The target is a nucleotidyltransferase domain-containing protein from Candidatus Acetothermia bacterium.

Target sequence: MKANRSFEIAEIEKLGDVFRRYPGIRAVYLFGSAAVGHARSDSDIDLAIIPADTSIRDKKLDILGDLAARGYCDVDLVFIDESDLVLAYEAIRQNKMLYAVSDFDRGTTYSNIVRKYLDFEFFLRAQQEEYKRRAIGAKP

Starting binder sequence: SSEEEEEELKEKFYALEYELLDIVRRVLGEEKYEKYSEEFENAVDDPLEILKILRDILSNFTGDSAEEAAEKVTEIKDVLFNN

The two are predicted to dock like this:
Amino acid sequence: MKANRSFEIAEIEKLGDVFRRYPGIRAVYLFGSAAVGHARSDSDIDLAIIPADTSIRDKKLDILGDLAARGYCDVDLVFIDESDLVLAYEAIRQNKMLYAVSDFDRGTTYSNIVRKYLDFEFFLRAQQEEYKRRAIGAKP
Amino acid sequence: SSEEEEEELKEKFYALEYELLDIVRRVLGEEKYEKYSEEFENAVDDPLEILKILRDILSNFTGDSAEEAAEKVTEIKDVLFNN
Repeated sequence: MKANRSFEIAEIEKLGDVFRRYPGIRAVYLFGSAAVGHARSDSDIDLAIIPADTSIRDKKLDILGDLAARGYCDVDLVFIDESDLVLAYEAIRQNKMLYAVSDFDRGTTYSNIVRKYLDFEFFLRAQQEEYKRRAIGAKP
Repeated sequence: SSEEEEEELKEKFYALEYELLDIVRRVLGEEKYEKYSEEFENAVDDPLEILKILRDILSNFTGDSAEEAAEKVTEIKDVLFNN
């Protein structure tokens, strides 16, 4: 029986060779069950691409085909959009980066997504508190 | 049912807070450590105040130290709201 450490090392090395073929990719993160060590033999692999530009979205099937050629046939591939803070945060929160270009500032990028998500969560929770106050105060 | 789970989460929260403050002290120095330590004391379990402090702390970091700080902040947020 293989240890999880062996699997993760082999995956990182193999996947980097795929991703470097695509100049539209700045970084790739592993998320979902595999990122937290709950990967099972039948689990999908969740991958998130930080794009250099939006045209990389047109390459999704090509990327999936290259991954399948290397034996990774059950991959969910998403593209991170700065306007979708929830997806961005969920994709990077375990901080499991599989690939990045040499000039990618991993720490600042990670921290910025976390900061923006905290701002979003603060406003959401503050509005929920105000709504509860107004609903209670409006009753007879 | 067990109140031990609530106490374990509180202990985990304060341990993570201490670890974050240790990062602040090591990277940003004593003045920032004293500032944020006082802010956490004044927040007294108020989740909205804690979110503001966490966000403000991260604004001081860049590069590799930002990665370390943001990982700890993410752990704290998960404990704070995933109860």

Every structure and binding outcome here is a computed prediction, not a laboratory measurement.

In the binder, Phe13 on helix 1 makes no lasting target contact, and Ser59 on helix 3 only grazes the target's Arg115. How do F13E and S59D together affect the favourability of binding?

It is predicted to rise, and this design becomes the current lead. Glu13 stays out of the interface, while Asp59 forms a salt bridge with Arg115, whose backbone gains a hydrogen bond from binder Arg55. These contacts may help, though neither mutation is tested alone.

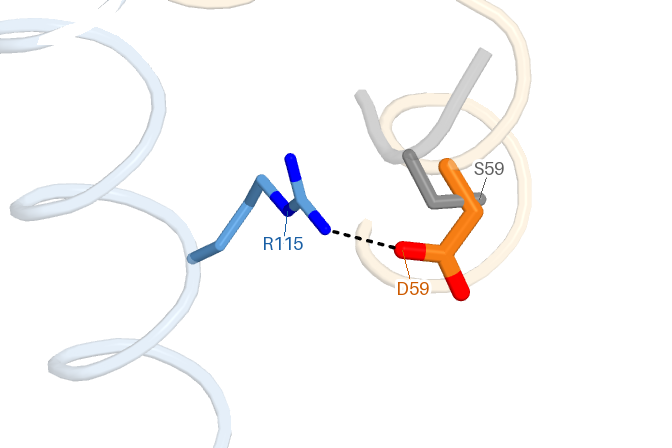
S59D beside Arg115, with the old side chain gray, the new one orange and the target residue blue. The close-ups each come from a single predicted structure, whose polar contacts are dashed; a bond that most other predictions lack is treated as absent in the text.

On helix 4, binder Glu71 hydrogen-bonds to target Asn95 and rests on Tyr110, while binder Phe81 lies against target Glu121 and Arg125. Is a design with E71V and F81Y worse at binding than the current lead?

No, they are predicted to be comparable, and the lead stands. Val71 keeps only Tyr110 and Tyr81 only Arg125, suggesting that the lost contacts are dispensable.

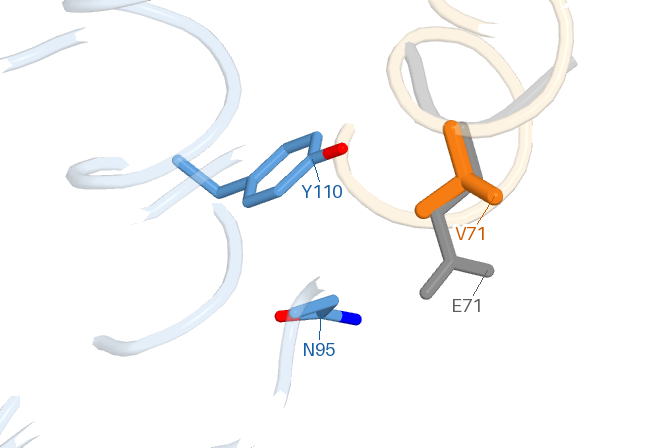
E71V with target Asn95 and Tyr110.

Binder Ala70, on helix 4, sits against the target's Tyr110, Ser111 and Val114. Would A70T tighten or loosen the grip?

Tighten it, by prediction, so the mutation is kept. Thr70 has the same neighbours, and binder Ala66 now meets target Gly107. A slightly larger side chain probably fills this space better.

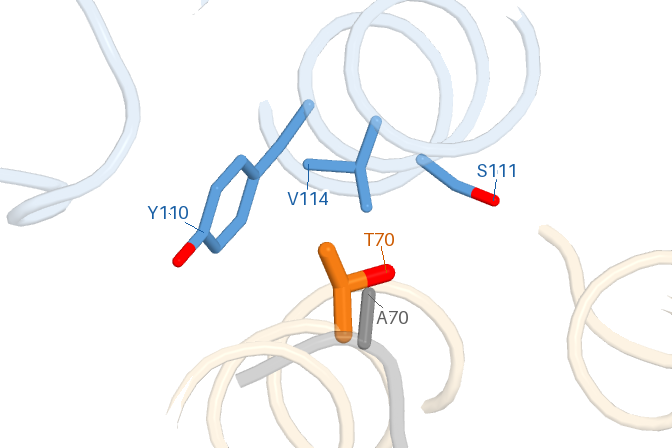
A70T with target Tyr110, Ser111 and Val114.

Binder Leu51, on helix 3, touches target Glu121 and Phe122. What does L51W do to the favourability of binding?

It falls sharply in the prediction. Trp51 also reaches target Leu118 and Arg125, but binder Leu48, Arg55 and Lys77 each lose an interaction. The bulky ring seems to disturb its neighbours.

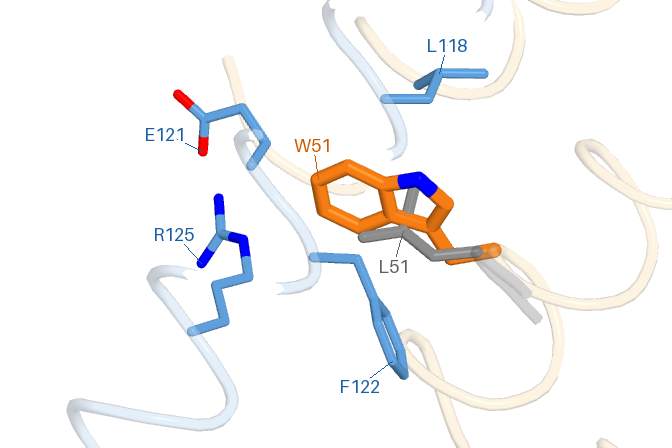
L51W with target Leu118, Glu121, Phe122 and Arg125.

Binder Leu48, on helix 3, covers target Phe122, Arg125, Ala126 and Glu129, and Ala66 on helix 4 meets target Gly107. Is binding worse with L48M and A66S?

Yes, it is computed to be worse. Met48 loses Glu129, and Ser66 merely brushes target Gly107, Thr108 and Ser111. Looser packing at either site could be responsible.

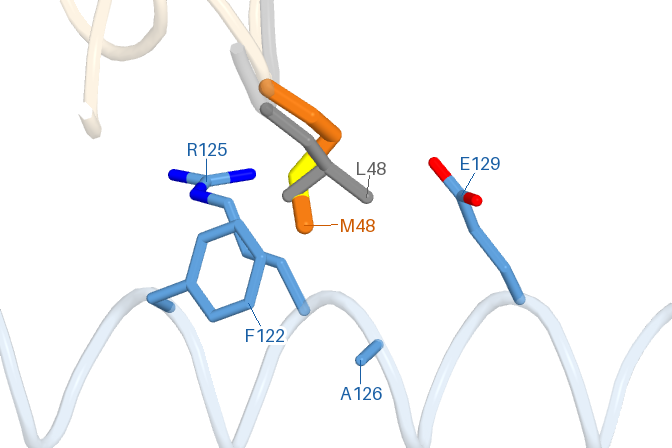
L48M with target Phe122, Arg125, Ala126 and Glu129.

Binder Glu4, on helix 1, has no stable contact with the target. Would E4S strengthen or weaken the hold?

Neither, in the model, so the lead keeps Glu4. Serine makes no lasting contact either, which likely explains the indifference.

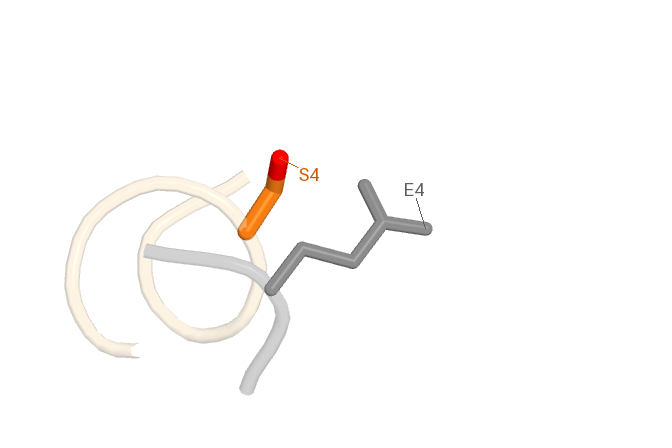
E4S, with no target residue near enough to draw.

In the current lead, Phe81 leans only on target Arg125. How does F81Y alone affect the favourability of binding?

It is predicted to stay about level, and Phe81 remains. Tyrosine makes the same contact, its hydroxyl apparently adding little.

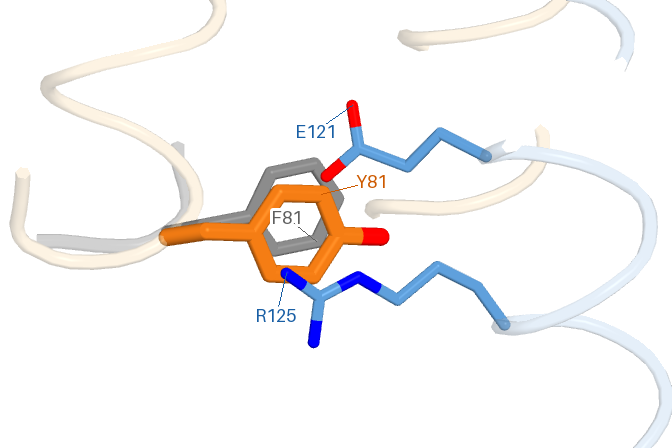
F81Y with target Glu121 and Arg125.

Binder Asp59 pairs with target Arg115, while Glu67 on helix 4 forms a salt bridge with target Arg106 and a hydrogen bond with Asn95. Does a design with D59E and E67A bind worse than the current lead?

Yes, by prediction. Glu59 hardly touches Arg115, and Ala67 gives up both polar interactions. Binder Arg55 also loses its backbone hydrogen bond to the target. These losses probably account for the decline, but the mutations' shares cannot be separated.

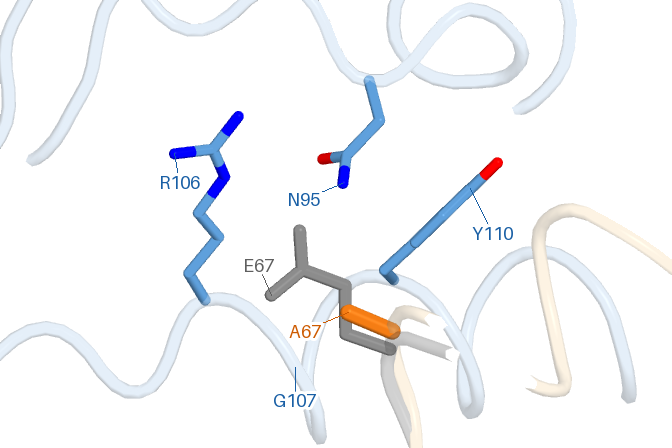
E67A with target Asn95, Arg106, Gly107 and Tyr110.

Binder Leu51 lies against the target's acidic Glu121 and aromatic Phe122. Would L51R tighten or loosen the grip?

Loosen it, as modelled. Arg51 forms a salt bridge with Glu121 and touches target Leu118, but both it and binder Leu48 lose Phe122. The charge pair apparently cannot repay the lost hydrophobic packing.

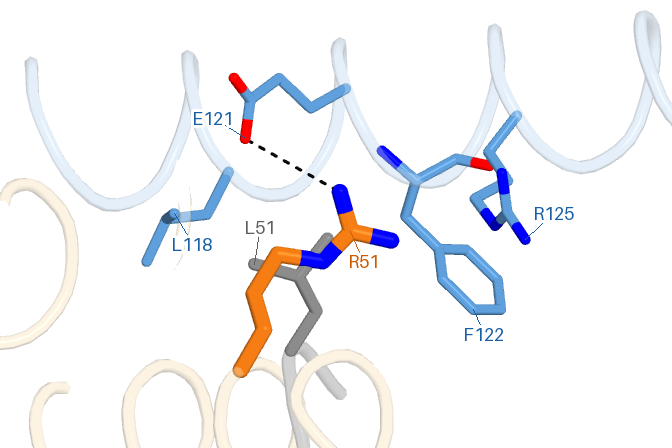
L51R with target Leu118, Glu121, Phe122 and Arg125.

How does the favourability of binding respond to L51F, which replaces that same leucine beside target Glu121 and Phe122?

It is predicted to drop steeply. Phe51 keeps both contacts and adds target Leu118, while binder Arg55 loses Leu118 and its hydrogen bond to target Arg115. All three larger replacements fare worse, suggesting that room here is limited.

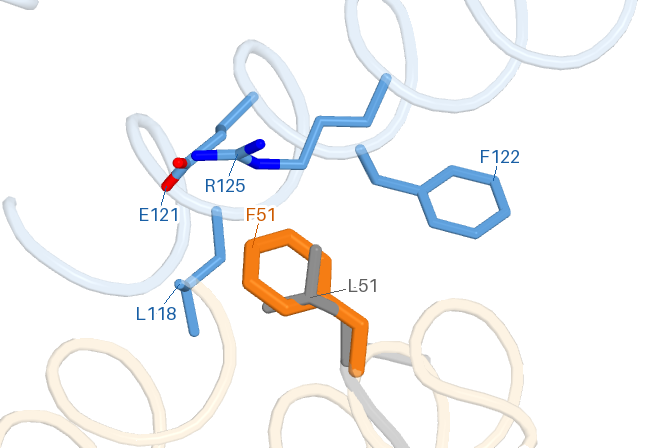
L51F with target Leu118, Glu121, Phe122 and Arg125.

Binder Lys52, on helix 3, rests on target Phe122, and Asp78 on helix 4 forms a salt bridge with target Arg93. Is binding worse with K52L and D78E?

No, it is computed to be similar, and neither is kept. Leu52 still touches Phe122, and Glu78 retains the bridge while adding a hydrogen bond to target Tyr89. Contacts lost at binder Leu48 and Arg55 may offset that gain.

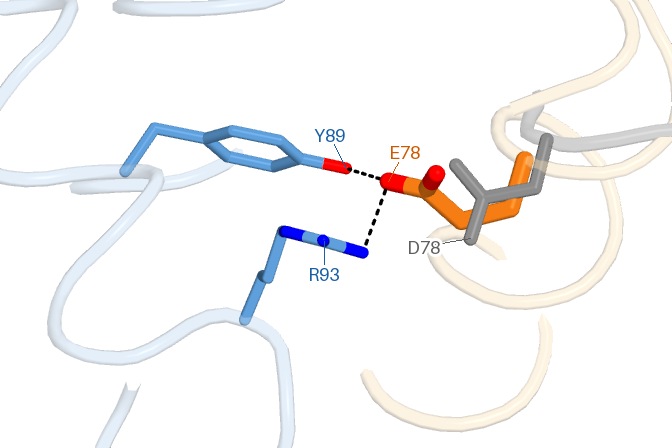
D78E with target Tyr89 and Arg93.

Binder Lys77, on helix 4, runs along target Tyr89 and Leu118 and forms a salt bridge with Glu121. Would K77R firm up or slacken the hold?

Likely neither, by prediction, so lysine stays. Arg77 sheds the packing and nears the target's positive Arg93 and Arg125, but the surviving salt bridge may suffice.

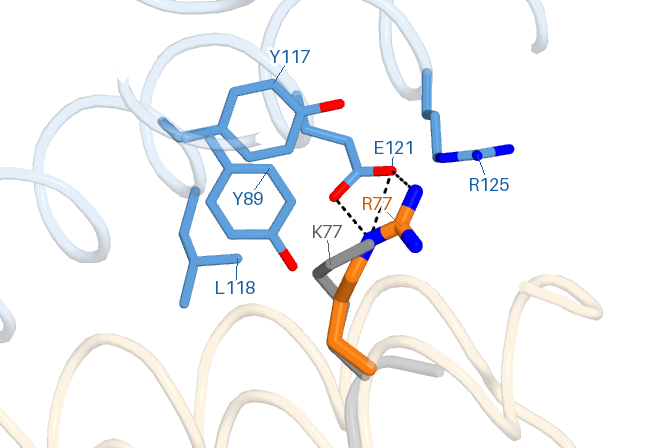
K77R with target Tyr89, Tyr117, Leu118, Glu121 and Arg125.

Binder Leu48 covers the patch around target Phe122. Arg55, also on helix 3, contacts target Arg115 and Leu118 and forms a salt bridge with Asp119. How do L48V and R55E affect the favourability of binding?

Predicted favourability plunges. No reliable bound arrangement emerges, so the new contacts are unknown. Glutamate would plausibly repel Asp119, and the shorter valine may also cost packing.

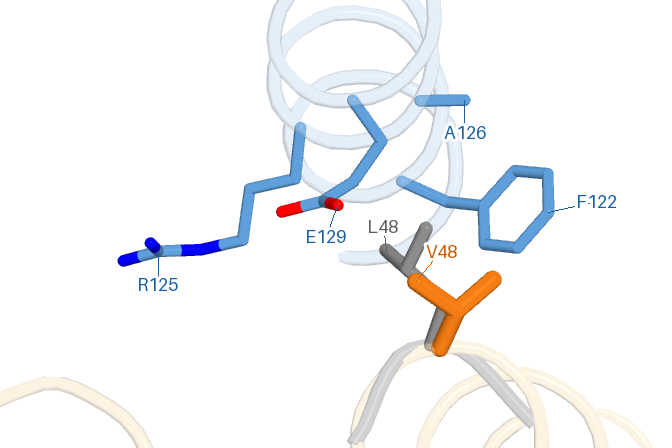
L48V, laid onto the earlier design's pose, with target Phe122, Arg125, Ala126 and Glu129.

Binder Lys52 touches target Phe122, and binder Glu67 engages target Asn95 and Arg106. Is a design with K52R and E67R a poorer binder than the current lead?

Yes, far poorer in the prediction. Arg52 scarcely reaches Phe122, while Arg67 loses the Asn95 hydrogen bond and puts positive charge beside Arg106. Repulsion is a likely contributor, though it is not isolated.

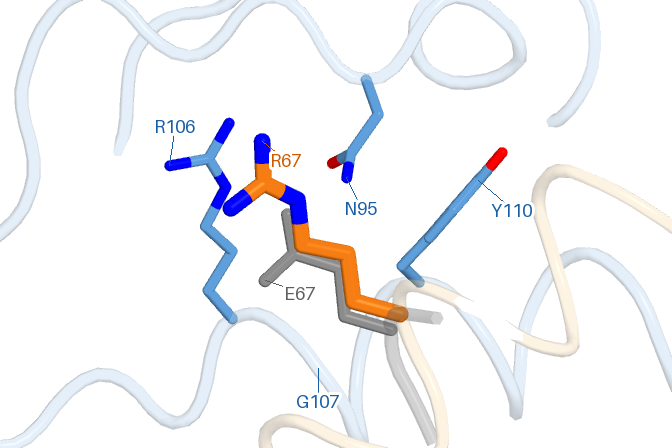
E67R with target Asn95, Arg106, Gly107 and Tyr110.

Binder Thr70 nestles among target Tyr110, Ser111 and Val114. Would T70I tighten or loosen the grip?

It is predicted to loosen it greatly. Ile70 keeps those neighbours, but packing is lost between binder Glu67 and target Arg106, and between binder Glu71 and target Asn95. Isoleucine may overfill a space that suits threonine.

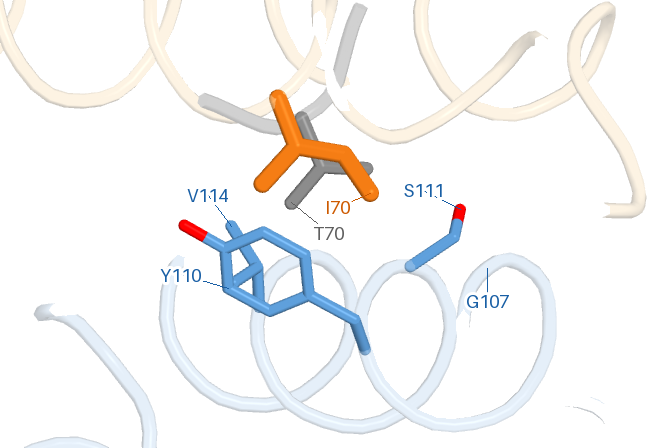
T70I with target Gly107, Tyr110, Ser111 and Val114.

Binder Lys77 touches target Tyr89 and Leu118 and pairs with Glu121. What does K77H do to the favourability of binding?

Little, as computed, and the lead is unchanged. His77 hydrogen-bonds to Tyr89 and Glu121, and binder Thr74 gains hydrogen bonds to target Tyr110 and the Arg93 backbone. These may compensate for the missing salt bridge.

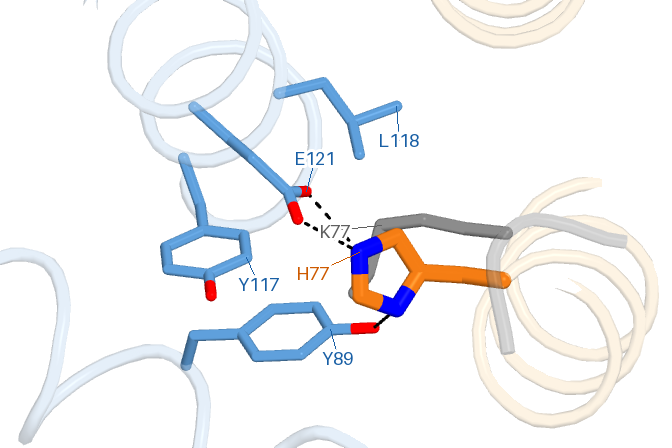
K77H with target Tyr89, Tyr117, Leu118 and Glu121.

Binder Leu48 spans target Phe122, Arg125, Ala126 and Glu129, while binder Glu67 bonds with target Asn95 and Arg106. Is binding worse with L48W and E67N?

No, it is predicted to be better, and this design becomes the current lead. Trp48 lies on Phe122 and Arg125, and Asn67 keeps the Asn95 hydrogen bond and touches target Arg106 and Gly107 without a salt bridge. Binder Arg55 now reaches Phe122 too. A broad ring may suit those flat aromatic and guanidinium groups, but either mutation could supply the gain.

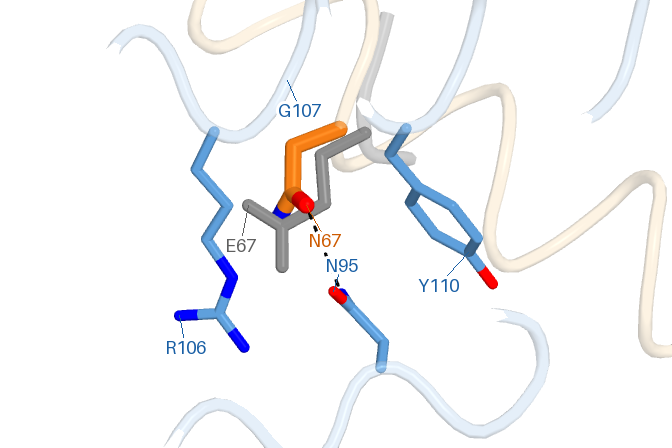
E67N with target Asn95, Arg106, Gly107 and Tyr110.

Binder Trp48 now covers target Phe122 and Arg125, and binder Ala66 meets target Gly107. Would W48L with A66T strengthen or weaken the hold?

Weaken it, by prediction. Leu48 regains target Ala126 and Glu129, and Thr66 keeps Gly107, but binder Leu51, Arg55 and Leu58 lose target Leu118, Phe122 and Val114, respectively. This fits a benefit from tryptophan, although Thr66 could also be the cause.

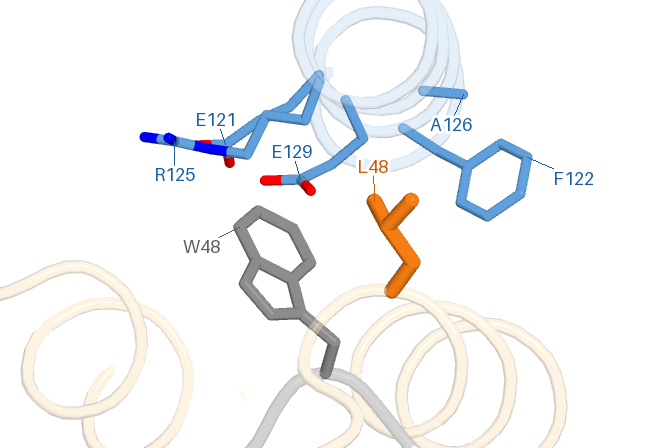
W48L with target Glu121, Phe122, Arg125, Ala126 and Glu129.

Binder Asp59 pairs with target Arg115, and Thr74 on helix 4 hydrogen-bonds to target Tyr110 and touches Val114. How do D59R and T74V affect the favourability of binding?

It is predicted to be about the same, so neither is kept. Arg59 lies against Arg115 despite their like charges, and Val74 loses the hydrogen bond but adds contact with target Arg93. The contacts do not readily explain this tolerance.

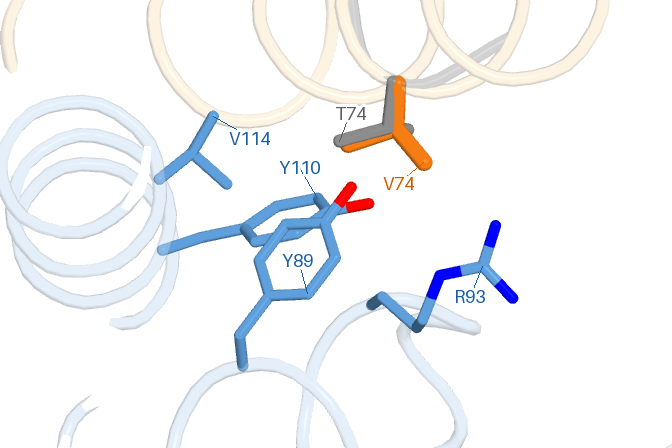
T74V with target Tyr89, Arg93, Tyr110 and Val114.

The best design carries F13E, L48W, S59D, E67N and A70T, and is predicted to bind far better than the starting one.

Final sequence: SSEEEEEELKEKEYALEYELLDIVRRVLGEEKYEKYSEEFENAVDDPWEILKILRDILDNFTGDSANEATEKVTEIKDVLFNN

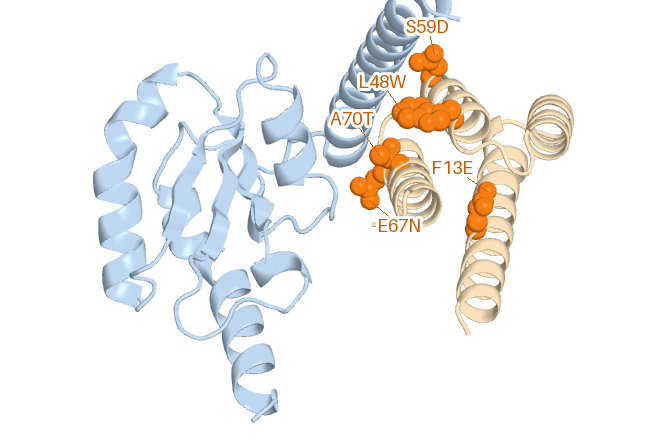
The final complex, with the target pale blue, the binder pale orange and side chains that differ from the start as orange spheres.

The predictions favor a binder that meets this target with helices 3 and 4. On helix 3, they favor hydrophobic cover for target Phe122, with tryptophan at binder position 48 in the best design and leucine at 51, alongside Arg55 paired with target Asp119. On helix 4, they favor a small alanine at 66, a side chain at 67 that can hydrogen-bond to target Asn95, and threonine at 70, the only improvement traced to a single mutation.

Binder Asp59 complements target Arg115, though that salt bridge appears replaceable, and positions 71, 74, 77, 78 and 81 tolerate the substitutions tried. The predictions argue against larger residues at 51 and isoleucine at 70 and, on the evidence of paired mutations, against negative charge at 55 or positive charge at 67.